Target, a nuclear transport factor 2 family protein from an Anaerolineales bacterium: MVRPARPVALMTTPSPLQAAAAFLEAFDNLDWEPFSRAIAPDATIFMPFANVIRRLDGHEQIAAVFQPFFAQVRQQRPGPPYLNLHPLDLTCQQSGHLALVTFHLDDGPIWCRRTLIFEQLQGQWLLIHLHASNMPTIPTPS

Starting design, a 65-residue minibinder: NKEESEAKKMFNELLSTLSEEDKELFEKYLEKNLDKEKFKKLSESEKVSNAFFYLLKFIFIFRAV

Here is the predicted structure of the unmutated complex.
């Protein structure tokens, strides 16, 4: 016989993998409100673009890059779905209040590598770092 | 020799910002991700918007350089 549940504070806490999945779903659907709320104020991001070679520092710099992208894509088609991304090998390695979430995106000629780091603050997992790199999977012969 | 629509000009200008390597990768990206049968049935303006969608997605997520 199962005893009654413990106090509400002990019943459920989102896992960092669930937080990462929600963050990725918000990005996939170009849903700015939950996407931006998941990013810590002092978060940092390395973008995979040649024309954004410097690290983005803080929520304002990150929003200046991502928010126009959300708007531009939304102008081109109705949705959701918008990006329809399929993270591969999504893995979480947790150490205390930090969680390392890694995955790939595979789009044929391009292999994407993504590293997300979340920190738990007062029961909420917030993104504190993102690193992105891309590699061609099949070189073009010359 | 008809003048291209303004939307086609904007698409071509953005595309021209890509390196030759990334232009080749974008073509392969389109071959995999663009549904040719659905694309053929689109109006001209819808074709431009659809192509622009894929270019924006490629540039932001998938380009190599």
């Amino acid at each position: 016989m199962v005893r009654p549940a413990r106090p509400v504070a002990l019943m459920t806490t989102p896992s960092p993998l669930q937080a990462a999945a929600a963050f990725l779903e918000a990005f996939d659907n170009l849903d700015w409100e939950p996407f931006s709320r998941a990013i810590a104020p002092d978060a940092t991001i390395f973008m995979p673009f040649a024309n954004v070679i410097r690290r983005l520092d803080g929520h304002e710099q990150i929003a200046a890059v991502f928010q126009p992208f959300f708007a531009q894509v939304r102008q081109q088609r109705p949705g959701p779905p918008y990006l329809n991304l399929h993270p591969l090998d999504l893995t979480c390695q947790q150490s205390g209040h930090l969680a390392l979430v890694t995955f790939h995106l595979d789009d044929g000629p391009i292999w994407c590598r993504r590293t997300l780091i979340f920190e738990q603050l007062q029961g909420q997992w917030l993104l504190i770092h993102l690193h992105a790199s891309n590699m061609p999977t099949i070189p073009t012969p010359s | 020799n008809k003048e291209e629509s303004e939307a086609k000009k904007m698409f071509n200008e953005l595309l021209s910002t890509l390196s030759e390597e990334d232009k080749e990768l974008f073509e392969k990206y389109l071959e995999k991700n663009l549904d040719k049968e659905k694309f053929k049935k689109l109006s001209e303006s819808e074709k431009v918007s659809n192509a622009f969608f894929y270019l924006l997605k490629f540039i932001f997520i998938f380009r190599a350089v």

The binder's fourth helix lies along target Gln72, Val73, Gln76 and Arg77 and reaches a hydrophobic patch around target Phe27, Phe49, Phe69 and Leu85. Its second helix covers the target's Asp107 to Pro109 loop, and its tail runs beside target Asn134. All structures and outcomes here are computed rather than measured, with each change judged from a predicted interface.

## Trial 1

The binder takes Tyr29Phe and Ser49His. Tyr29 rests against target Asp107, and Ser49 grazes target Gln76. These changes in the binding region are predicted to favor binding, and the variant becomes the current lead. Phe29 keeps the Asp107 contact, while His49 packs against Gln76 and hydrogen-bonds to it. Histidine's longer reach may explain the gain, though neither change is tested alone.

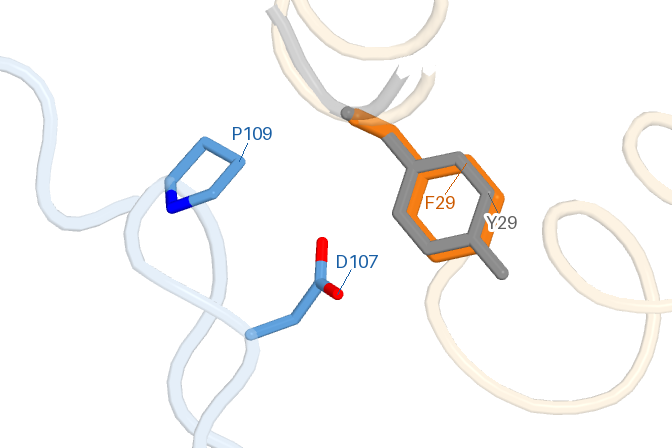
Tyr29Phe beside target Asp107 and Pro109, with the old side chain gray, the new one orange and target residues blue. Only one of the repeated predictions is pictured each time, with dashes for its possible hydrogen bonds; the description keeps to bonds found in a majority of the models.

## Trial 2

Next come Tyr54His, Ile59Leu and Val65Ile. Tyr54 has no steady contact, Ile59 brushes target Phe49, and binder Val65 skims target Pro48, Ala50 and Asn134. With these changes predicted affinity falls, so the lead stays. Ile65 packs on Pro48, the other two contact much as before, and binder Leu25 loses target Pro136. These small shifts do not clearly explain the decline.

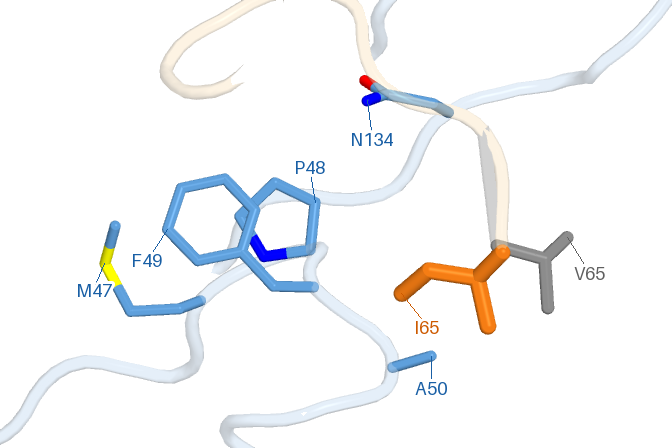
Val65Ile near target Pro48, Ala50 and Asn134.

## Trial 3

This trial combines Lys32Glu, Phe53Leu and Phe62Glu. Lys32 lightly touches target Asp107 and Gly108; Phe53 meets target Val73, Arg77 and Tyr82; Phe62 sits among target Leu85, Asp107, Ile110 and Cys112. Versus the current lead, the variant is predicted to bind far worse, with no reliable placement on the target. Two aromatic rings are lost, and both glutamates would lie near Asp107, so poorer packing and charge repulsion probably combine.

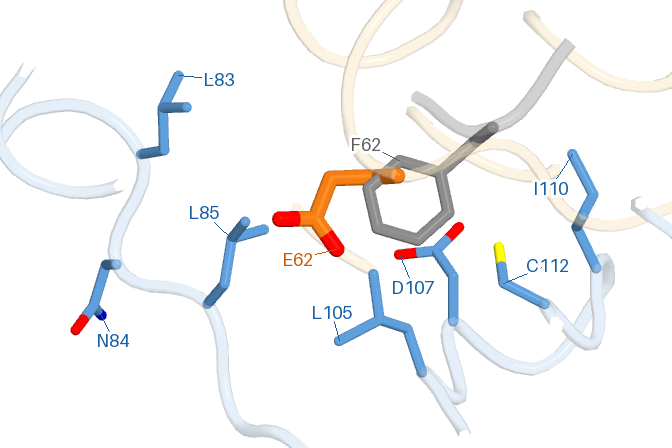
Phe62Glu overlaid on the earlier pose, near target Leu85, Asp107, Ile110 and Cys112.

## Trial 4

The changes are Phe53Tyr and Phe60Pro. Phe53 lies against target Val73, Arg77 and Tyr82, while Phe60 nestles among target Phe27, Met47, Phe49, Val65, Phe66 and Phe69. The pair is predicted to strongly disfavor binding, and no dependable pose emerges. Proline is the likelier cause, since it cannot fill that aromatic pocket and tends to break helices.

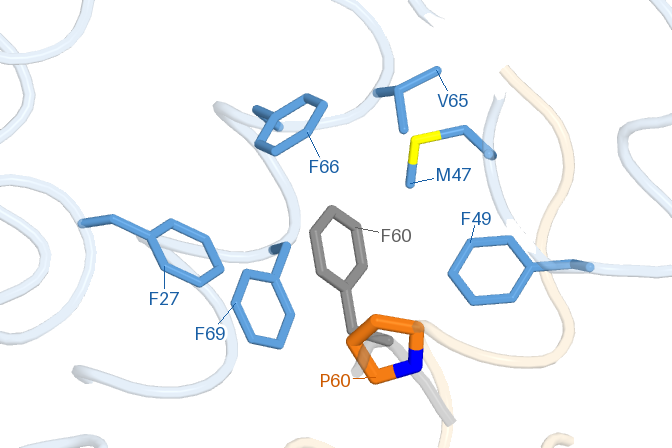
Phe60Pro overlaid on the earlier pose, among target Phe27, Phe49, Phe66 and Phe69.

## Trial 5

Glu21Phe is paired with Ala64Val. Glu21 makes no lasting contact, and Ala64 touches target Pro136. Through these changes the binder's predicted affinity rises, and the variant takes the lead. Phe21 spreads across target Pro136, Ile138, Pro139, Thr140 and Pro141, Val64 stays on Pro136, and binder Lys32 gains a hydrogen bond to the target's Asp106 backbone. Aromatic rings pack well against prolines, making Phe21 the probable, though unisolated, source of the gain.

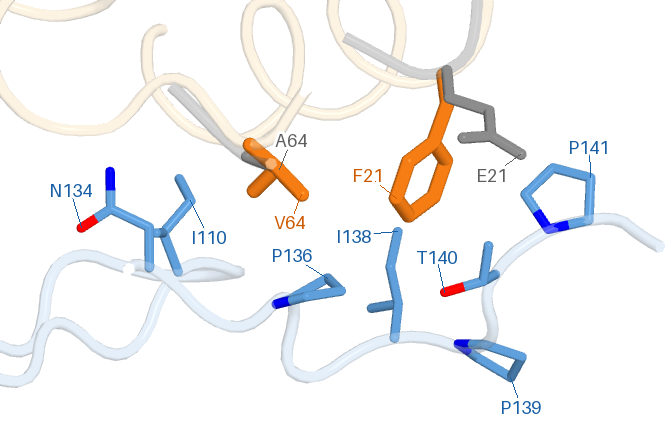
Glu21Phe and Ala64Val with target Pro136 and Ile138 through Pro141.

## Trial 6

Here the changes are Leu25Val and His49Tyr. Leu25 contacts target Pro109, Pro136 and Ile138, and His49 hydrogen-bonds to target Gln76. Against the current lead, predicted binding is much weaker and the binder's position becomes uncertain. Valine may match leucine's niche poorly, and the bulkier tyrosine may spoil the Gln76 bond; their effects cannot be separated.

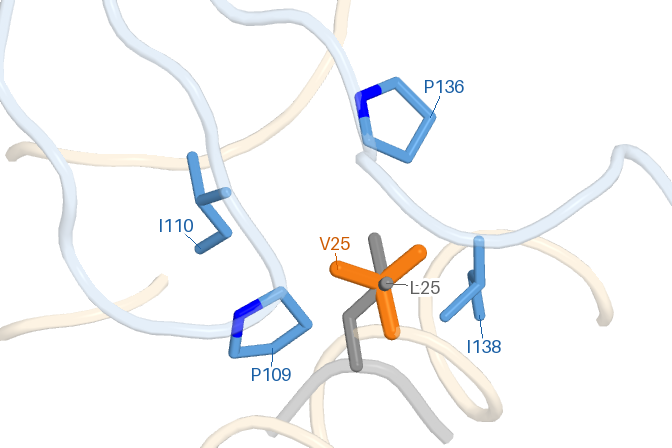
Leu25Val near target Pro109, Pro136 and Ile138.

## Trial 7

Leu56Val comes with Ile61Thr. Leu56 leans on target Gln72, Val73 and Gln76. Ile61 packs against target Phe27, Leu83 and Leu85, and its backbone hydrogen-bonds to target Arg114 and Asn134. These interface changes heavily disfavor modelled binding, leaving no convincing complex. Both shorten a packed side chain, and threonine brings a hydroxyl into hydrophobic surroundings, which probably loosens the helix's fit.

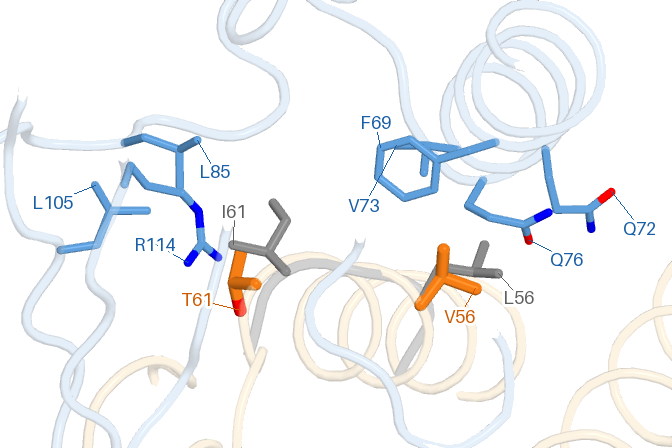
Ile61Thr and Leu56Val overlaid on the earlier pose, near target Gln72, Val73, Leu85 and Arg114.

## Trial 8

The binder receives Lys28Arg and Leu56Glu. Lys28 lies on target Pro109 and Ile138, and Leu56 on target Gln72, Val73 and Gln76. So modified, its predicted affinity falls sharply, and it finds no settled pose. Arginine preserves lysine's charge, so suspicion falls mainly on glutamate, which would replace leucine's nonpolar contact with a charge beside Val73.

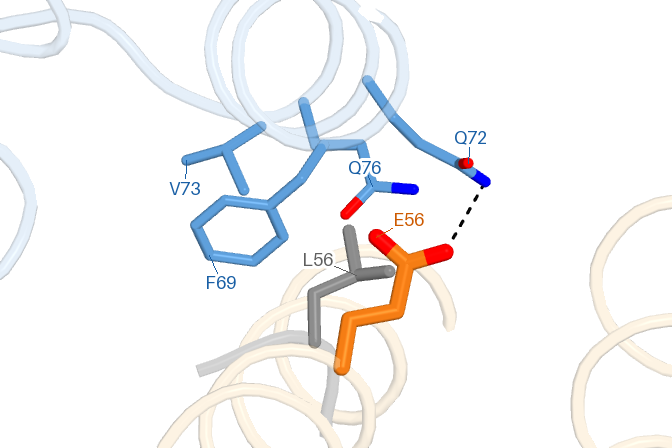
Leu56Glu beside target Phe69, Gln72, Val73 and Gln76.

## Trial 9

This variant carries Leu25Ala, Leu56Val and Val64Ile. Leu25 touches target Pro109, Pro136 and Ile138; Leu56 touches target Gln72, Val73 and Gln76; Val64 touches target Pro136. Versus the current lead, it is expected to bind far worse, and its placement is unreliable. Trimming both leucines plausibly weakens the grip of two helices at once, although Ile64 could also contribute.

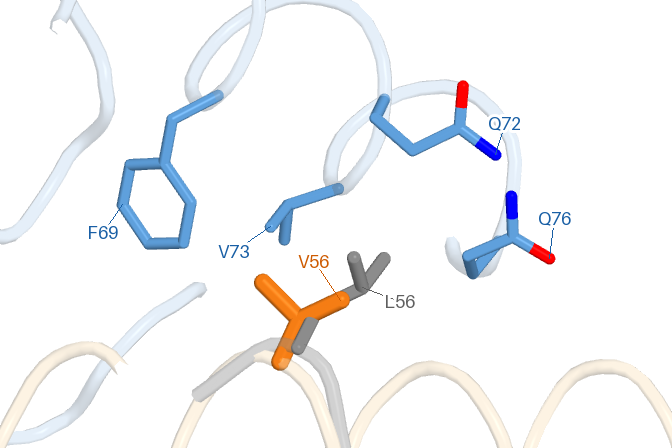
Leu56Val overlaid on the earlier pose, beside target Gln72, Val73 and Gln76.

## Trial 10

The changes are Phe53Trp, Phe58Tyr and Arg63His. Phe53 contacts target Val73, Arg77 and Tyr82, Phe58 meets target Ile110, and Arg63's backbone bonds to target Asn134. Together they are predicted to disfavor binding greatly. Trp53 hydrogen-bonds to the Tyr82 backbone but leaves Val73, and binder Lys57 stops packing on target Leu83. Tyr58 and His63 keep the old contacts, His63 adding target Phe49. Tryptophan may be too bulky, but the contacts hardly explain so large a drop.

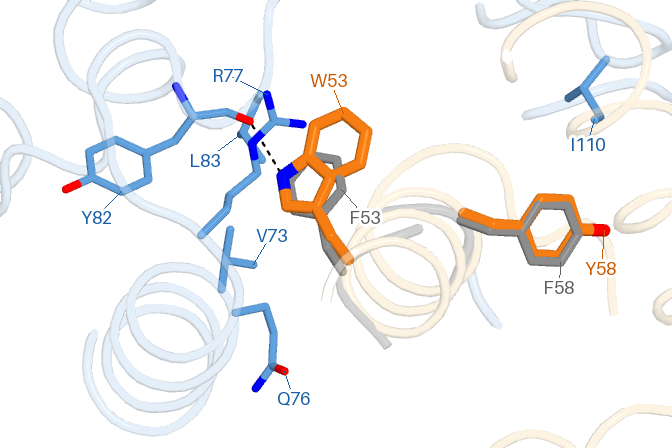
Phe53Trp and Phe58Tyr with target Val73, Arg77, Tyr82 and Ile110.

## Trial 11

Ile61Leu, Arg63Leu and Val65Pro go in together. Ile61 packs on target Phe27, Leu83 and Leu85, Arg63's backbone bonds to target Asn134, and binder Val65 grazes target Ala50. Modelled affinity falls with these changes, and the lead stands. The backbone hydrogen bonds survive and Pro65 makes only glancing contact, but Leu61 loses both target leucines. Isoleucine's particular branching may fit this spot better.

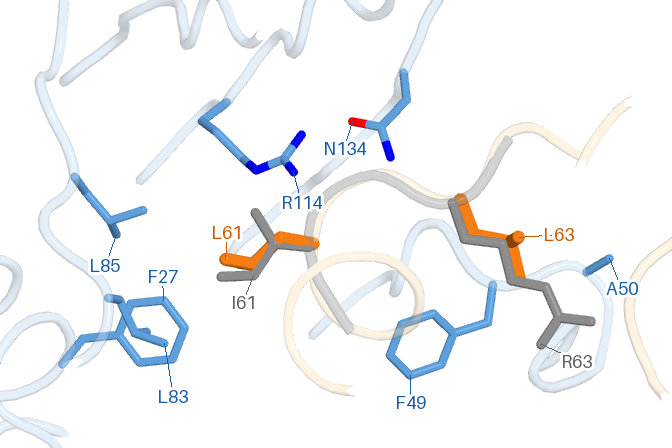
Ile61Leu and Arg63Leu with target Phe27, Leu83, Leu85 and Asn134.

## Trial 12

This trial brings Leu14Lys, Asp22Gln and Phe52Thr. Leu14 and Asp22 have no steady target contact, while Phe52 lies on target Gln72 and Gln76. Versus the current lead, the variant is predicted to bind better, and replaces it. Thr52 keeps Gln76, Lys14 brushes Gln72, and Gln22 stays clear of the target. Binder Met10 now packs on Gln72, and binder Val64 on target Asn134. Removing the ring may give Met10 room, but the credit cannot be assigned to one change.

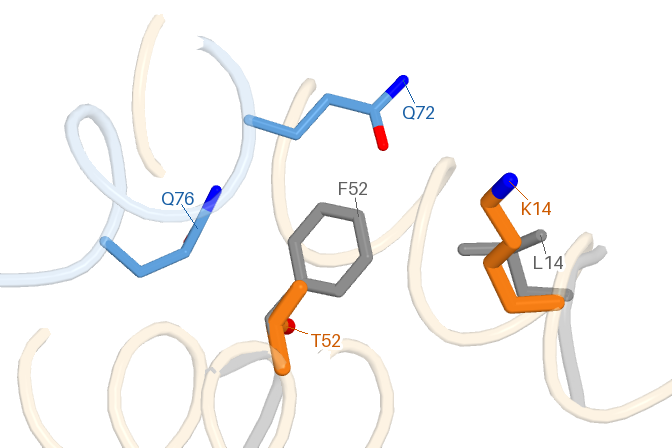
Phe52Thr and Leu14Lys near target Gln72 and Gln76.

## Trial 13

Phe53Tyr and Phe60Pro are now applied to the new lead. Phe53 touches target Val73, Gln76, Arg77 and Tyr82, and Phe60 still fills the pocket around target Phe27, Phe49 and Phe69. The pair again strongly disfavors predicted binding, with no trustworthy pose. Improvements elsewhere apparently cannot offset an emptied pocket and a distorted helix.

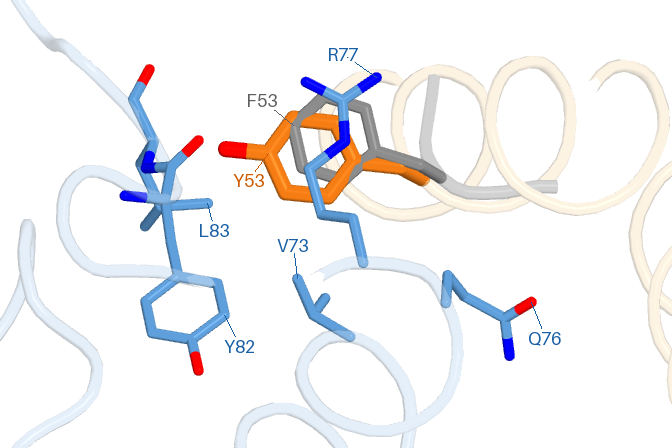
Phe53Tyr overlaid on the earlier pose, near target Val73, Arg77 and Tyr82.

## Trial 14

Here Phe53Tyr accompanies Thr52Leu. Thr52 rests on target Gln76, and Phe53 on target Val73, Gln76, Arg77 and Tyr82. Predicted affinity holds about steady, and the changes are not carried forward. Leu52 keeps Gln76. Tyr53 packs on Val73 and Arg77, hydrogen-bonding to Arg77 and the Tyr82 backbone, perhaps making up for reduced packing. Tyrosine thus seems tolerated, which points to Phe60Pro as the damaging change in trials 4 and 13.

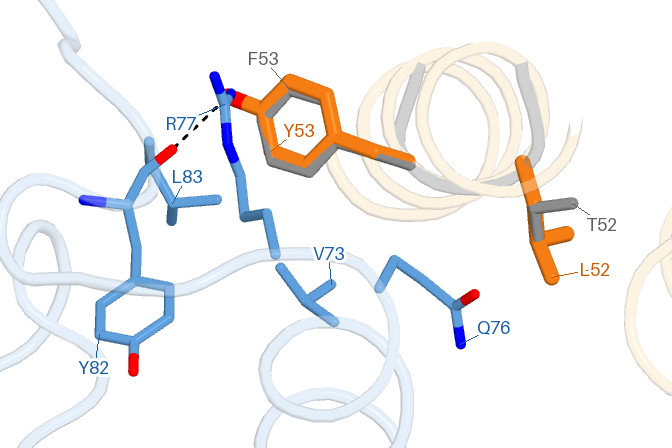
Phe53Tyr and Thr52Leu with target Val73, Gln76, Arg77 and Tyr82.

## Trial 15

The changes are Ala7Leu and Leu25Ser. Ala7 skims target Gln76, and Leu25 packs against target Pro109, Pro136 and Ile138. Compared with the current lead, this variant is predicted to bind worse. Leu7 makes no steady contact, and Ser25 only grazes target Pro109 and Ile110. Binder Phe21 loses target Ile138 and Pro139, and binder Met10 loses target Gln72. Leu25 may help hold the target's proline-rich stretch against Phe21.

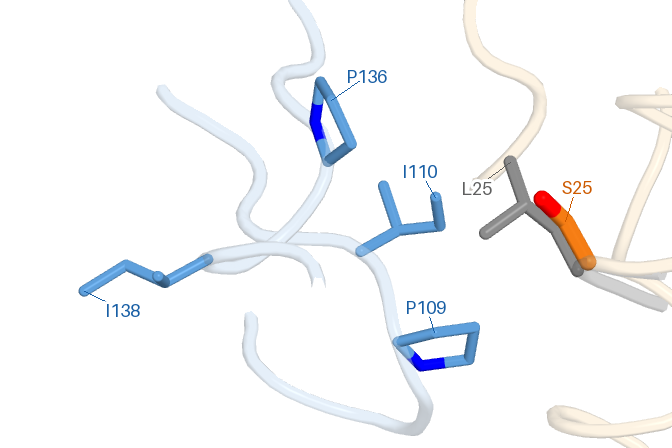
Leu25Ser near target Pro109, Ile110, Pro136 and Ile138.

## Trial 16

Leu25Tyr joins Tyr54Leu and Lys57His. Leu25 sits against target Pro109, Pro136 and Ile138, Tyr54 brushes target Arg77, and Lys57 hydrogen-bonds to the target's Leu83 backbone. These changes are predicted to disfavor binding markedly. Tyr25 packs broadly and bonds to the Ile138 backbone, but binder Phe21 loses target Pro136, Ile138 and Pro139. Leu54 has no lasting contact, and His57 touches Leu83 without the hydrogen bond. Tyrosine may crowd out Phe21, compounding that lost bond.

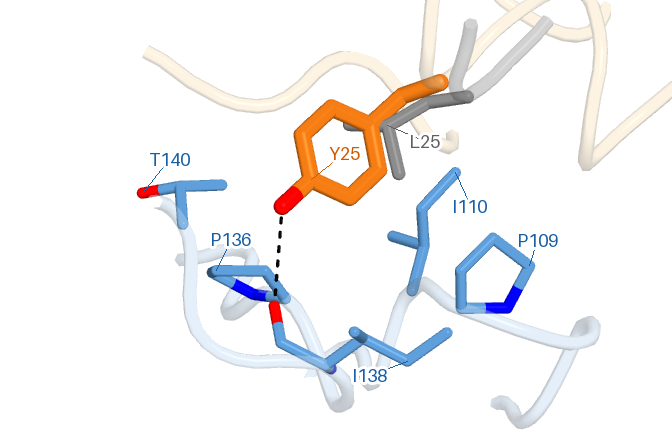
Leu25Tyr with target Pro109, Pro136, Ile138 and Thr140.

## Trial 17

Asn33Trp is combined with Leu56Glu. Asn33 hydrogen-bonds to target Asp107, and Leu56 packs along target Gln72, Val73 and Gln76. With these changes expected affinity falls steeply, and no credible pose remains. Tryptophan may disrupt the Asp107 bond, but Leu56Glu, shared with trial 8, is again a likely cause.

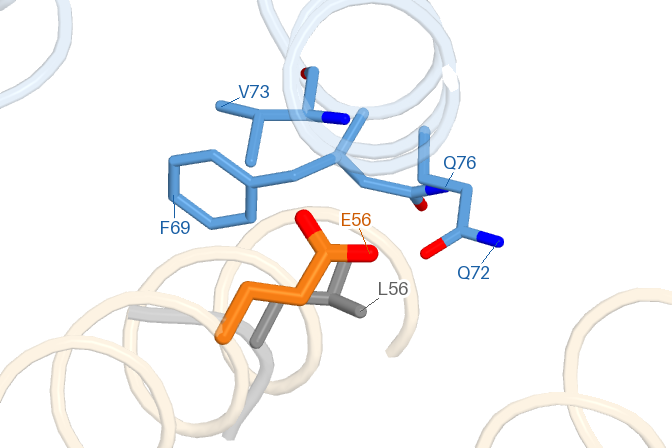
Leu56Glu overlaid on the earlier pose, beside target Gln72, Val73 and Gln76.

## What the target wants

The best design is the lead from trial 12: NKEESEAKKMFNEKLSTLSEFQKELFEKFLEKNLDKEKFKKLSESEKVHNATFYLLKFIFIFRVV

It carries Leu14Lys, Glu21Phe, Asp22Gln, Tyr29Phe, Ser49His, Phe52Thr and Ala64Val. It is predicted to bind far better than the starting design, through a confidently modelled interface.

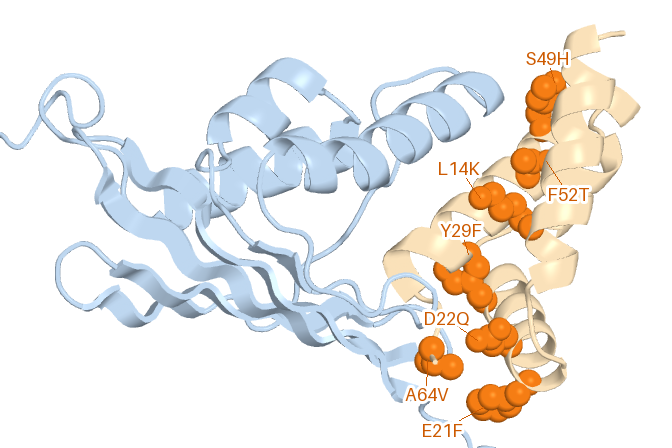
The final complex, target pale blue and binder pale orange, with side chains that differ from the start as orange spheres.

Every trial combines changes, so preferences at single positions remain inferences. The predictions favor a hydrophobic core on the binder's fourth helix: Phe60 in the target's aromatic pocket, Ile61 against target Phe27 and Leu85, Phe62 near target Ile110 and Cys112, and Leu56 on target Val73. Binder position 53 suits phenylalanine or tyrosine, while position 52 needs no ring. On the second helix, they favor an aromatic Phe21 over target Pro136 to Pro141, supported by a medium-sized Leu25.

Around that core, the favored design has polar side chains with specific partners: binder His49 with target Gln76, Lys57 with the target's Leu83 backbone, and Lys32 and Asn33 with target Asp107, the lysine forming a salt bridge. The backbone at binder positions 61 and 63 bonds to target Asn134.

The predictions argue against proline at binder position 60, glutamate at 32, 56 or 62, shorter side chains at 56 or 61, and smaller or bulkier ones at 25. They also discourage large rings at 25 or 53 that gain a hydrogen bond while displacing existing packing.